Researcher: The target is a MerR-family helix-turn-helix regulatory protein from Verrucomicrobiaceae.
Target sequence, possibly one domain of the whole protein: MSSAHSSPLPYESAETETRYSLEVIAELTGVDTATILHYREAGFIPPAERSPASQAIFDQEDLRQLRRIEHLRANCAVNDQGLRLILNLLDEVESLRQQVRQRW
Starting nanobody, numbered straight along the chain: QVQLVQSGGGLVQAGGSLRLSCAASVRNFSLYYVGWYRQAPGKQRELVADILANGRAVYADSGKGRFTISRDNAKNTVYLQMNRLKPEDTAVYYCHAEMVLLFTIEAWGQGTQVTVSS

Predicted complex (target, then binder):
């Protein structure tokens, strides 16, 4: 039995629809607000969908990405170029893992 | 595979305390974000407490000051100590573990009912 069959929660969970203010996501990640805005401006997390007003609104994927970034920063001496490479590779690994699970 | 087994919970009077436990079946437990969520009937699941990568705890406002999350990496276990419980804390509580770098490696516990009578 795989946990993928018994764990539909992320697909149907309220977490996929949760929105965070800048202050809340800073508290949840331990990253100060100026740094979070820098990551968004630098393209490490995607911009909010359309409006500049929504730049201060974050979702569950943003939370996960900020946690990855802070883990890498805390445990590895990476500059922004290395961070981009690692994050792109992690995204590819995630995508491939999902493709394998869907096909089998 | 990550499997999470919860224990604790039950019925308690308002003002009382409960301690929830969640044991994980993984080799590298320190590489997981671990936390507690809850879902009351008819409501969306919400975060209760989480442990950051650096080991610091984060709490939702609803339990701040009353709840304490902790982890014991030697025992692969995360705990939620809940004090001064209120009827609005009544919910099913779930532990959650997610690998710090690969969030599709994750699991949820089976859920533990907490009921706080007024």
């Amino acid at each position: 039995m795989s946990s993928a069959h018994s764990s539909p929660l992320p697909y149907e969970s309220a977490e996929t629809e949760t929105r965070y203010s800048l202050e809340v996501i800073a508290e949840l990640t331990g990253v100060d607000t100026a740094t979070i805005l820098h990551y968004r401006e630098a393209g490490f997390i995607p911009p909010a969908e359309r409006s500049p007003a929504s730049q201060a609104i974050f979702d569950q994927e943003d939370l996960r990405q900020l946690r990855r970034i802070e883990h890498l920063r805390a445990n590895c001496a990476v500059n922004d170029q290395g961070l981009r490479l690692i994050l792109n590779l992690l995204d590819e690994v995630e995508s491939l893992r999902q493709q394998v699970r869907q096909r089998w | 595979q990550v499997q999470l087994v919860q224990s604790g919970g039950g019925l308690v009077q308002a003002g009382g305390s409960l301690r929830l436990s969640c044991a994980a079946s993984v080799r590298n437990f320190s590489l997981y974000y671990v936390g507690w969520y809850r879902q009351a009937p008819g409501k969306q699941r919400e975060l209760v407490a989480d442990i950051l990568a650096n080991g610091r705890a984060v709490y939702a406002d609803s339990g701040k000051g009353r709840f304490t999350i902790s982890r014991d990496n030697a025992k692969n276990t995360v705990y939620l100590q809940m004090n001064r419980l209120k009827p609005e804390d009544t919910a099913v509580y779930y532990c959650h573990a997610e690998m710090v770098l690969l969030f599709t490696i994750e699991a949820w516990g089976q859920g533990t009912q907490v009921t706080v009578s007024s």
Structures and outcomes alike are computed here, so every statement about binding is a prediction, not a measurement.

Researcher: Trial 1 makes the swap Leu102His in CDR3. In the parent, meaning the best design so far, Leu102 packs against the target's Val93 and Glu94. What happens?

Modeller: The His102 design is a poorer predicted binder, so the parent stays. The model finds no reliable placement for the new side chain. Histidine is more polar than leucine, which probably suits the contact with Val93 less well.

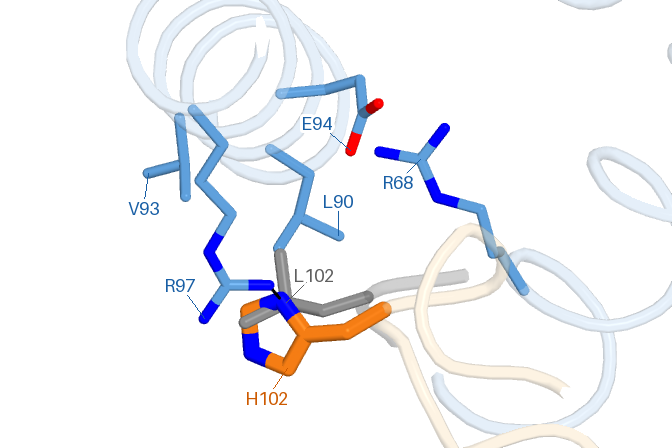
Leu102His, with the old side chain gray, the new one orange and the target's Leu90, Val93 and Glu94 among the residues in blue. Each close-up shows one of several predicted models, with close polar atoms joined by dashes; the text counts only contacts that most of the models share.

Researcher: Trial 2 is Tyr59His in CDR2. Tyr59 only grazes the target's Glu27. Does the swap matter?

Modeller: Hardly: the design is about as good a predicted binder as the parent, which is kept. His59 also just grazes Glu27, although the whole pose shifts. A side chain with so little contact probably has little to lose.

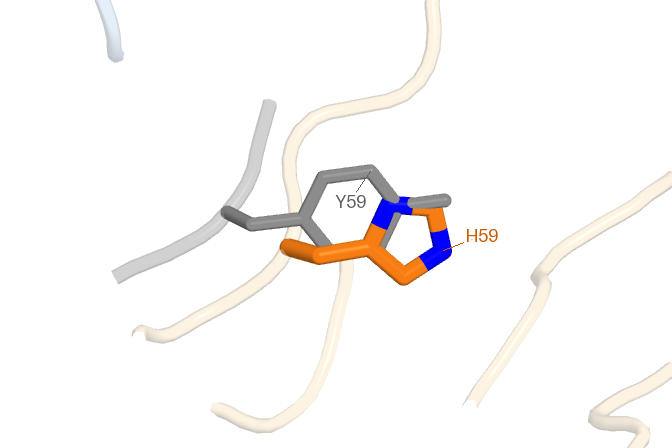
Tyr59His, with no target residue close enough to be drawn.

Researcher: Trial 3 swaps Leu101Phe in CDR3. Leu101 packs on the target's His71, Leu72 and Leu90, while its backbone hydrogen-bonds to Arg68. How does phenylalanine do?

Modeller: It makes a poorer predicted binder, and the parent remains. Phe101 has no dependable modelled position. Both side chains are greasy, so the likelier problem is phenylalanine's larger, aromatic shape.

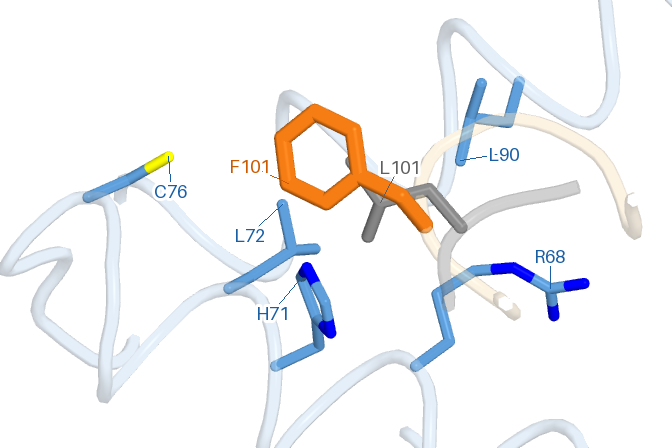
Leu101Phe beside the target's Arg68, His71, Leu72 and Leu90.

Researcher: Trial 4 is Phe103Trp, also in CDR3. Phe103 packs on the target's Arg64, Arg68 and Glu94, and its backbone hydrogen-bonds to Glu94. What does tryptophan change?

Modeller: This design is a better predicted binder and becomes the parent. Trp103 packs on Arg64 and Glu94 and keeps the backbone hydrogen bond. The pose shifts too, and the binder's Arg56 now hydrogen-bonds to the backbone of the target's Glu27. A large aromatic side chain seems to suit position 103, but the shift may contribute.

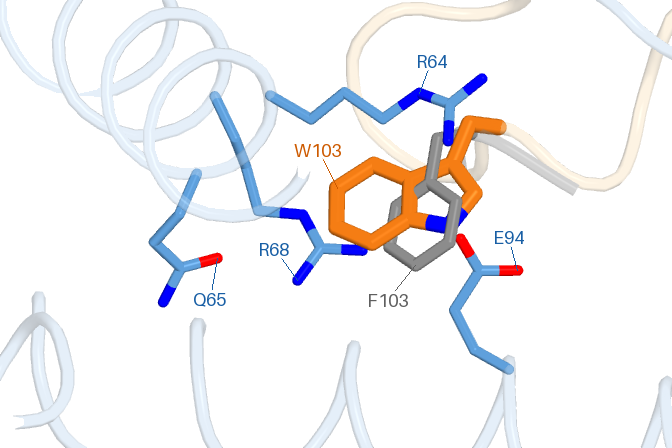
Phe103Trp beside the target's Arg64, Gln65, Arg68 and Glu94.

Researcher: Trial 5 pairs Arg56Gly in CDR2 with Thr104Tyr in CDR3. Arg56 holds the backbone of the target's Glu27 and packs on Gly30. Thr104 hydrogen-bonds to Glu94 and Arg97 and packs on Glu94 and Gln98, while its backbone bonds to Arg97 and Arg101. Can both be replaced?

Modeller: Not together: the result is a far poorer predicted binder, and the parent stands. Neither new residue is placed with confidence. Glycine has no side chain to make contacts and tyrosine is much bulkier than threonine, but the pair can't be untangled.

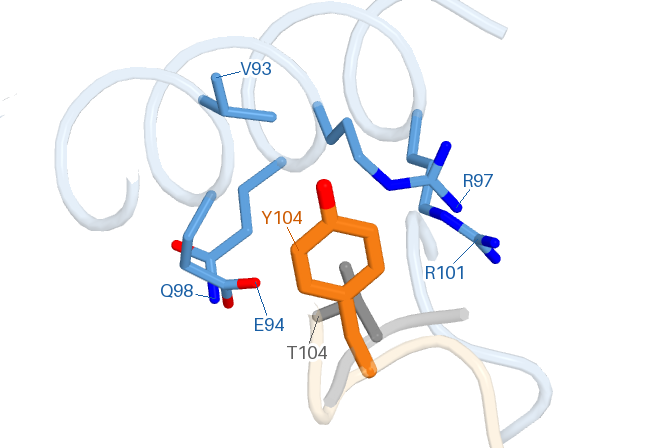
Thr104Tyr, from the paired trial, beside the target's Glu94, Arg97, Gln98 and Arg101.

Researcher: Trial 6 is Trp103Tyr. Trp103 packs on the target's Arg64 and Glu94, with its backbone bonded to Glu94. Is tyrosine a fair substitute?

Modeller: Yes, the two are about equal as predicted binders, and the parent is retained. Tyr103 keeps all those contacts and adds a hydrogen bond to Gln98. Another large aromatic side chain appears to serve in this setting.

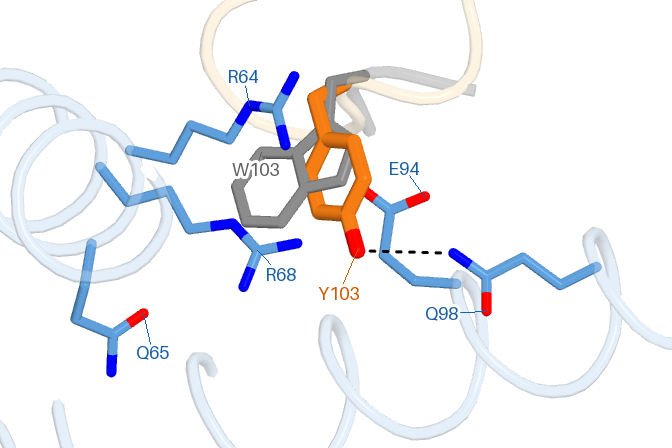
Trp103Tyr beside the target's Arg64, Glu94 and Gln98.

Researcher: Trial 7 takes Thr104 alone, as Thr104Ala. It still has the hydrogen bonds to the target's Glu94 and Arg97, the packing on Glu94 and Gln98, and the backbone bonds to Arg97 and Arg101. What does alanine do?

Modeller: It gives a far poorer predicted binder, so the parent holds. The model can't place Ala104 reliably. Alanine lacks threonine's hydroxyl, so lost side-chain hydrogen bonding is a plausible cause.

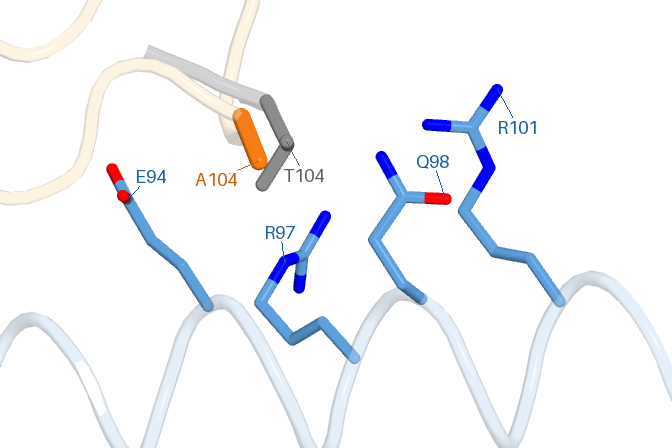
Thr104Ala beside the target's Glu94, Arg97, Gln98 and Arg101.

Researcher: Trial 8 combines Tyr33Trp in CDR1 with Asp50Thr in CDR2. Tyr33 just brushes the target's Arg64 and Arg67, whereas Asp50 forms a salt bridge with Arg67. Does losing that charge hurt?

Modeller: Not visibly, since the design is about level with the parent as a predicted binder. The parent is kept. Trp33 packs on Arg67, Thr50 scarcely meets it, the pose shifts, and the binder's Val58 gains packing on Glu27. The new packing may offset the lost salt bridge.

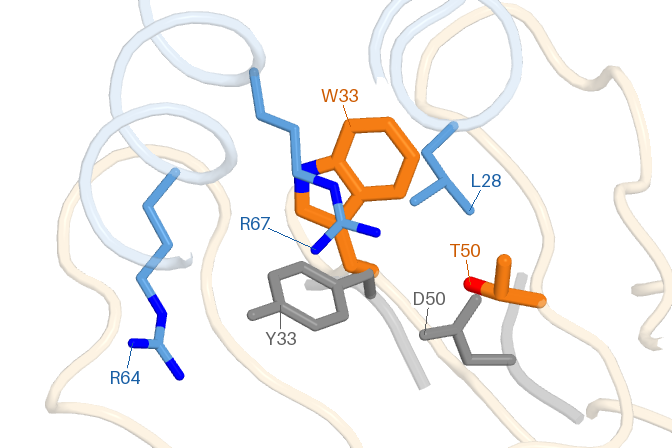
Tyr33Trp and Asp50Thr beside the target's Leu28, Arg64 and Arg67.

Researcher: Trial 9 joins two CDR3 swaps, Glu98Leu and Trp103His. Glu98 has a salt bridge with the target's Arg64. Trp103 packs on Arg64 and Glu94, and its backbone bonds to Glu94. What is the outcome?

Modeller: The pair is a far poorer predicted binder, leaving the parent in place. Neither new side chain has a trustworthy position. Leucine can't replace the salt bridge, and histidine is smaller and more polar than tryptophan. This trial doesn't say which swap matters more.

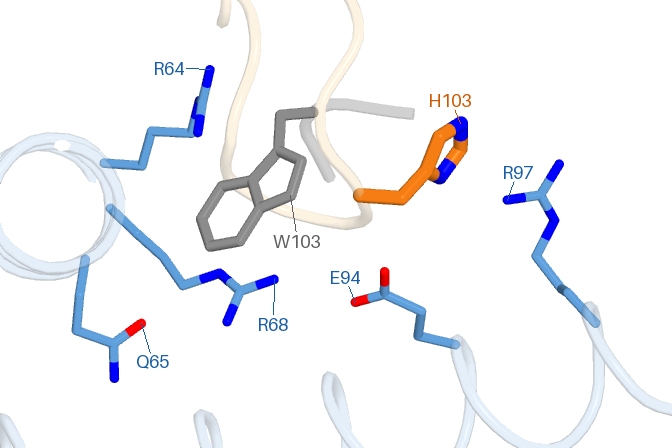
Trp103His, from the paired trial, beside the target's Arg64, Gln65, Arg68 and Glu94.

Researcher: Trial 10 sets Leu102Tyr beside Trp103Val. Leu102 packs on the target's Leu90, Val93 and Glu94. Trp103 has the same contacts as before. Do these replacements work?

Modeller: They make a far poorer predicted binder, and the parent is unchanged. Both replacements lack a confident placement. Valine offers much less surface than tryptophan, and tyrosine is bulkier and more polar than leucine; either could be at fault.

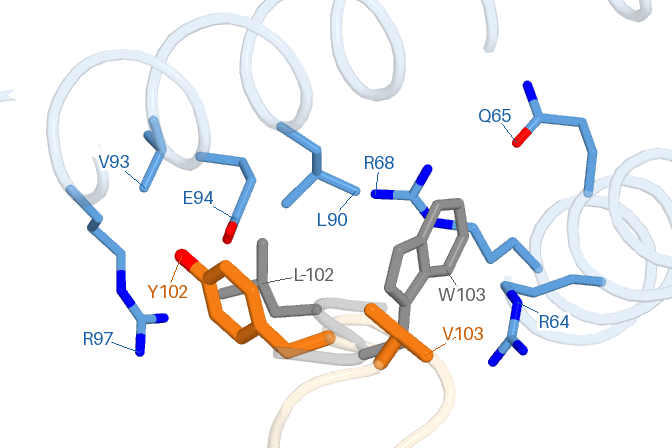
Leu102Tyr and Trp103Val beside the target's Arg64, Leu90, Val93 and Glu94.

Researcher: Trial 11 is Arg56Tyr in CDR2. Arg56 hydrogen-bonds to the backbone of the target's Glu27 and packs on Gly30. Is tyrosine an improvement?

Modeller: It is: the design is a better predicted binder and the new parent. Tyr56 keeps the hydrogen bond and packs on Glu27, Thr29 and Gly30. An uncharged side chain may simply suit this patch better than arginine.

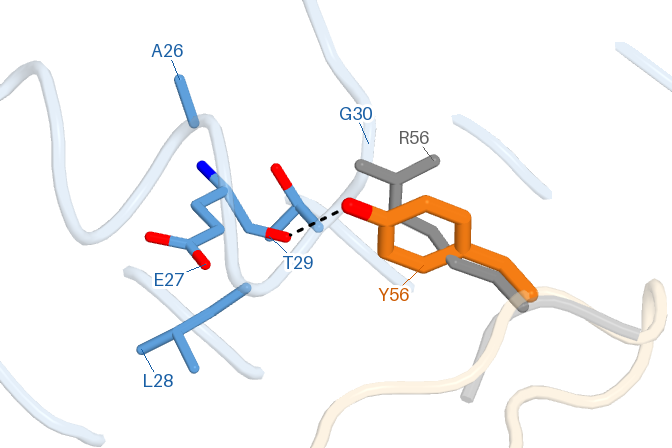
Arg56Tyr beside the target's Glu27, Leu28, Thr29 and Gly30.

Researcher: Trial 12 brings Glu98Tyr and Ile105Gln, both in CDR3. Glu98 salt-bridges the target's Arg64, and Ile105 packs on Arg97. How do they fare?

Modeller: Together they give a poorer predicted binder, so the parent stays. Tyr98 packs on Arg64 and hydrogen-bonds to Arg67, but Gln105 hardly meets Arg97. The pose shifts: Trp103 gains packing on Gln65, while Leu31 loses His71 and Tyr56 loses its hydrogen bond to Glu27 and its packing on Thr29. Glutamine's polarity may weaken the contact at 105, though the swaps aren't separated.

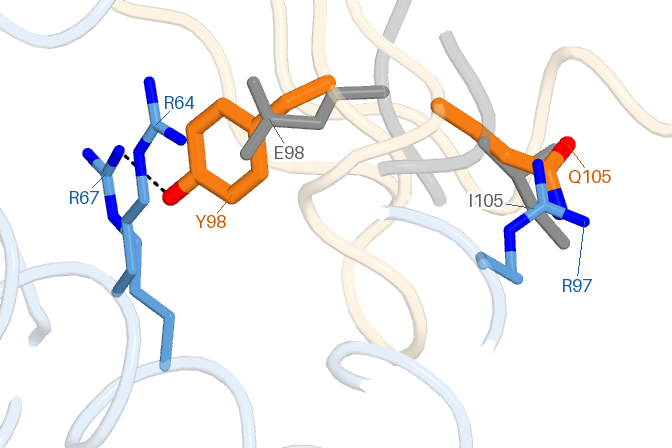
Glu98Tyr and Ile105Gln beside the target's Arg64, Arg67 and Arg97.

Researcher: Trial 13 puts Leu52Met in CDR2 together with Val100Thr in CDR3. Leu52 packs on the target's Arg67, and Val100 on Arg67 and His71. Are these mild changes tolerated?

Modeller: No, the design is a far poorer predicted binder, and the parent remains. Neither replacement settles into a confident position. Threonine is more polar than valine, which may count against it, but the blame can't be divided.

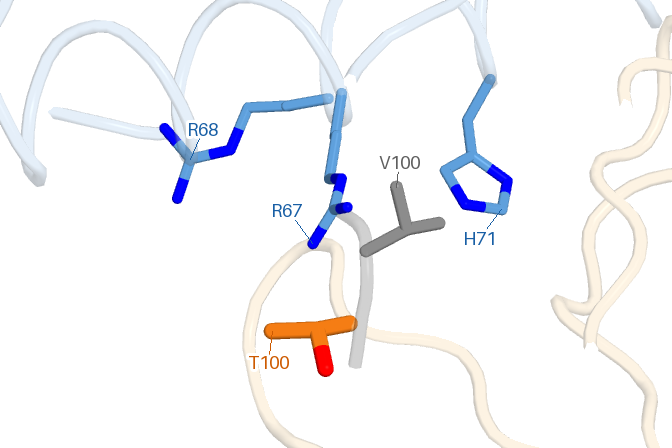
Val100Thr, from the paired trial, beside the target's Arg67, Arg68 and His71.

Researcher: Trial 14 is Val58His in CDR2, where Val58 packs on the target's Leu28. What does histidine bring?

Modeller: More contact, yet a poorer predicted binder; the parent is kept. His58 packs on both Glu27 and Leu28, and Tyr33 gains a hydrogen bond to Arg67, while Thr104 loses its packing on Gln98. The contacts don't account for the result.

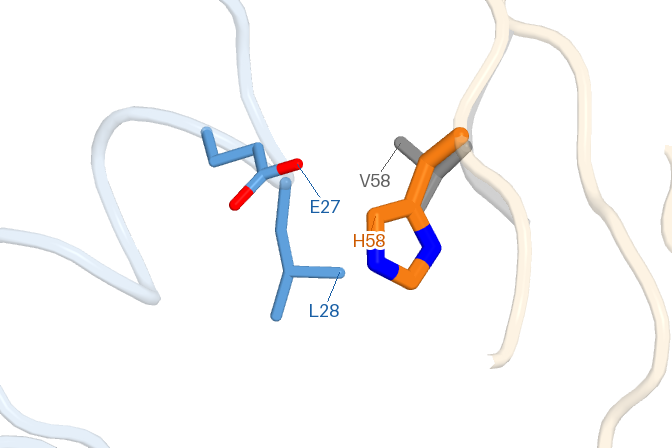
Val58His beside the target's Glu27 and Leu28.

Researcher: Trial 15 pairs Glu98Leu with Thr104Ser in CDR3. Glu98 salt-bridges the target's Arg64. Thr104 hydrogen-bonds to Glu94 and Arg97 through both side chain and backbone, and packs on Glu94 and Gln98. Where does this land?

Modeller: It is a better predicted binder and takes over as the parent. Leu98 packs on Arg64. Ser104 keeps its side-chain hydrogen bonds to Glu94 and Arg97, plus the backbone bond to Glu94. Trp103 trades packing on Glu94 for Glu61 and Gln65, and Arg45 gains Pro10, though Tyr56 loses Glu27 and Leu101 loses His71. Serine retains the hydroxyl that alanine lacked, which may be why it is tolerated; the gain belongs to the pair.

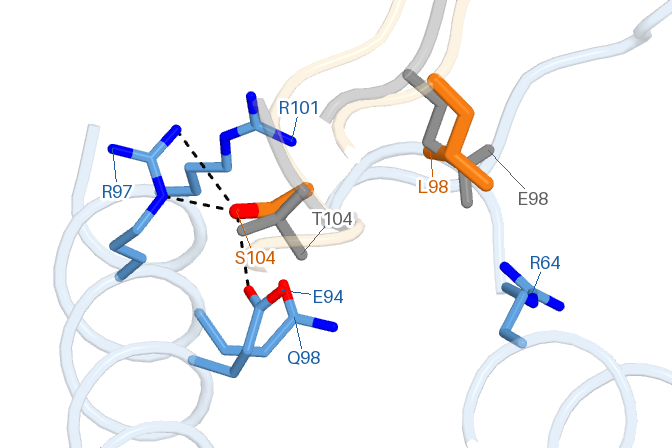
Glu98Leu and Thr104Ser beside the target's Arg64, Glu94, Arg97 and Gln98.

Researcher: Trial 16 tries Tyr33Phe with Trp103Tyr. Tyr33 packs on the target's Arg67. Trp103 packs on Glu61, Arg64, Gln65 and Arg68, with its backbone bonded to Glu94. Tyrosine at 103 was harmless earlier; is it now?

Modeller: Not in this pair, which is a far poorer predicted binder. The parent stays. Phe33 still packs on Arg67. Tyr103 hydrogen-bonds to the backbone of Arg64 and Gln65 and keeps its own backbone bond, but loses packing on Glu61 and Gln65. Leu98 also loses Arg64, while Leu52 gains Thr29 and Tyr56 gains Glu27. These contacts don't explain so large a drop.

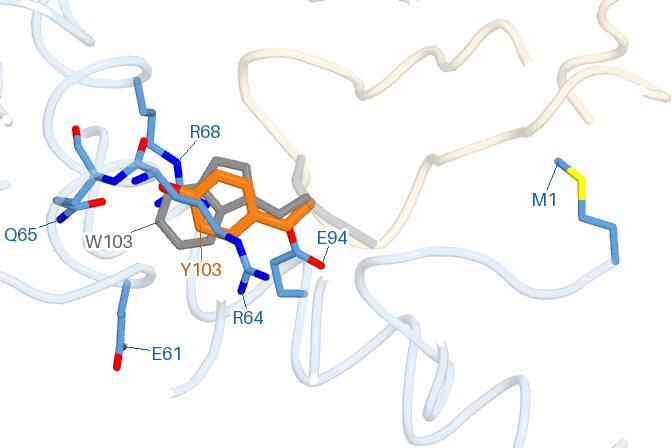
Trp103Tyr, from the paired trial, beside the target's Glu61, Arg64, Gln65, Arg68 and Glu94.

Researcher: Trial 17 places two acids in CDR1, Leu31Glu and Tyr33Asp. Leu31 barely reaches the target's His71, and Tyr33 packs on Arg67. Do the charges help?

Modeller: The pair is a better predicted binder and becomes the parent. Glu31 hydrogen-bonds to His71, Asp33 forms a salt bridge with Arg67, and Leu101 regains packing on His71. Negative charge facing the positive Arg67 is a likely contributor, though the swaps weren't tested apart.

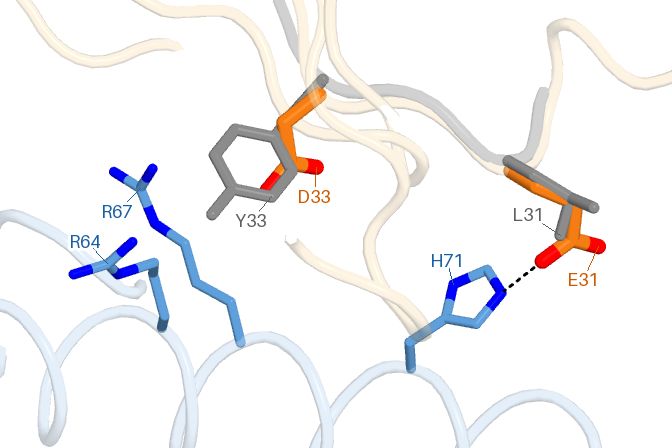
Leu31Glu and Tyr33Asp beside the target's Arg64, Arg67 and His71.

Researcher: Trial 18 is Tyr56Leu in CDR2. Tyr56 hydrogen-bonds to the backbone of the target's Glu27 and packs on Thr29 and Gly30. Is that bond needed?

Modeller: Apparently not: the design is about as good a predicted binder, and the parent is retained. Leu56 only skims Glu27, Thr29 and Gly30. An uncharged side chain may be enough here, even without the hydrogen bond.

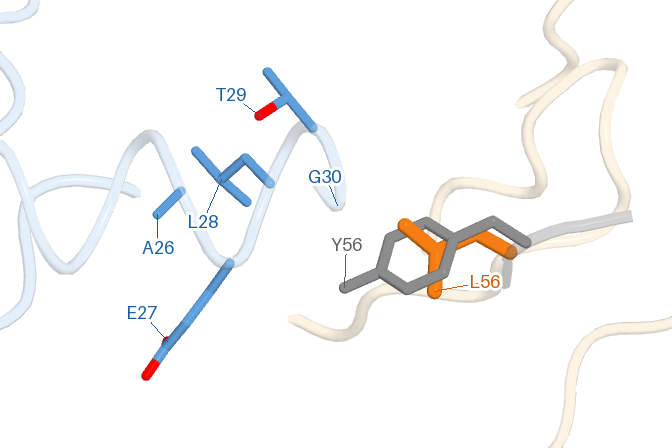
Tyr56Leu beside the target's Glu27, Leu28, Thr29 and Gly30.

Researcher: Which design is best overall?

Modeller: The one from trial 17, a far better predicted binder than the start. It carries Leu31Glu, Tyr33Asp, Arg56Tyr, Glu98Leu, Phe103Trp and Thr104Ser.
Best design: QVQLVQSGGGLVQAGGSLRLSCAASVRNFSEYDVGWYRQAPGKQRELVADILANGYAVYADSGKGRFTISRDNAKNTVYLQMNRLKPEDTAVYYCHALMVLLWSIEAWGQGTQVTVSS

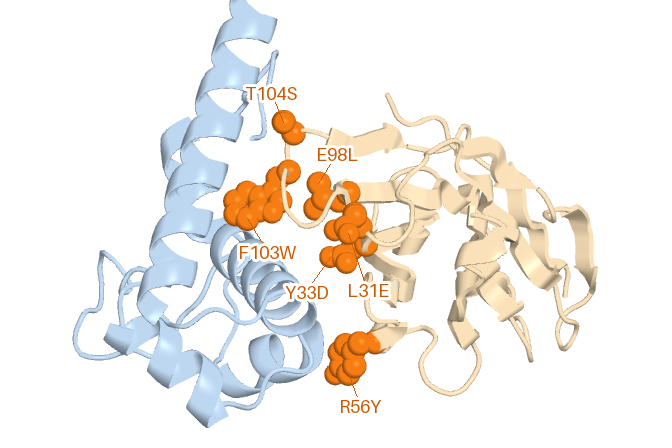
The whole final complex, with the target pale blue, the binder pale orange and the side chains that differ from the start as orange spheres.

Researcher: So what does this target want from a binder?

Modeller: The predictions favor a CDR3 that carries most of the interface. Keep leucine at 101, against His71, Leu72 and Leu90, and at 102, against Val93 and Glu94; histidine at 102 and phenylalanine at 101 both did worse alone. At 103, favor tryptophan, near Arg64 and Arg68. Tyrosine matched it once but sat in a failed pair later, and histidine and valine appeared only in failed pairs. At 104, keep a small side chain with a hydroxyl for Glu94 and Arg97, and avoid alanine.

Researcher: And around that core?

Modeller: Acids at 31 and 33 look favorable as a pair, facing His71 and Arg67. Asp50 also pairs with Arg67, but threonine there was tolerated alongside Trp33. At 56, tyrosine or leucine is predicted to serve better than arginine, and at 58 valine is preferred to histidine. Leucine at 98 is acceptable beside Ser104, so the salt bridge to Arg64 seems dispensable. Be cautious about changing Leu52, Val100 or Ile105: their swaps failed only in pairs, so their separate roles remain open.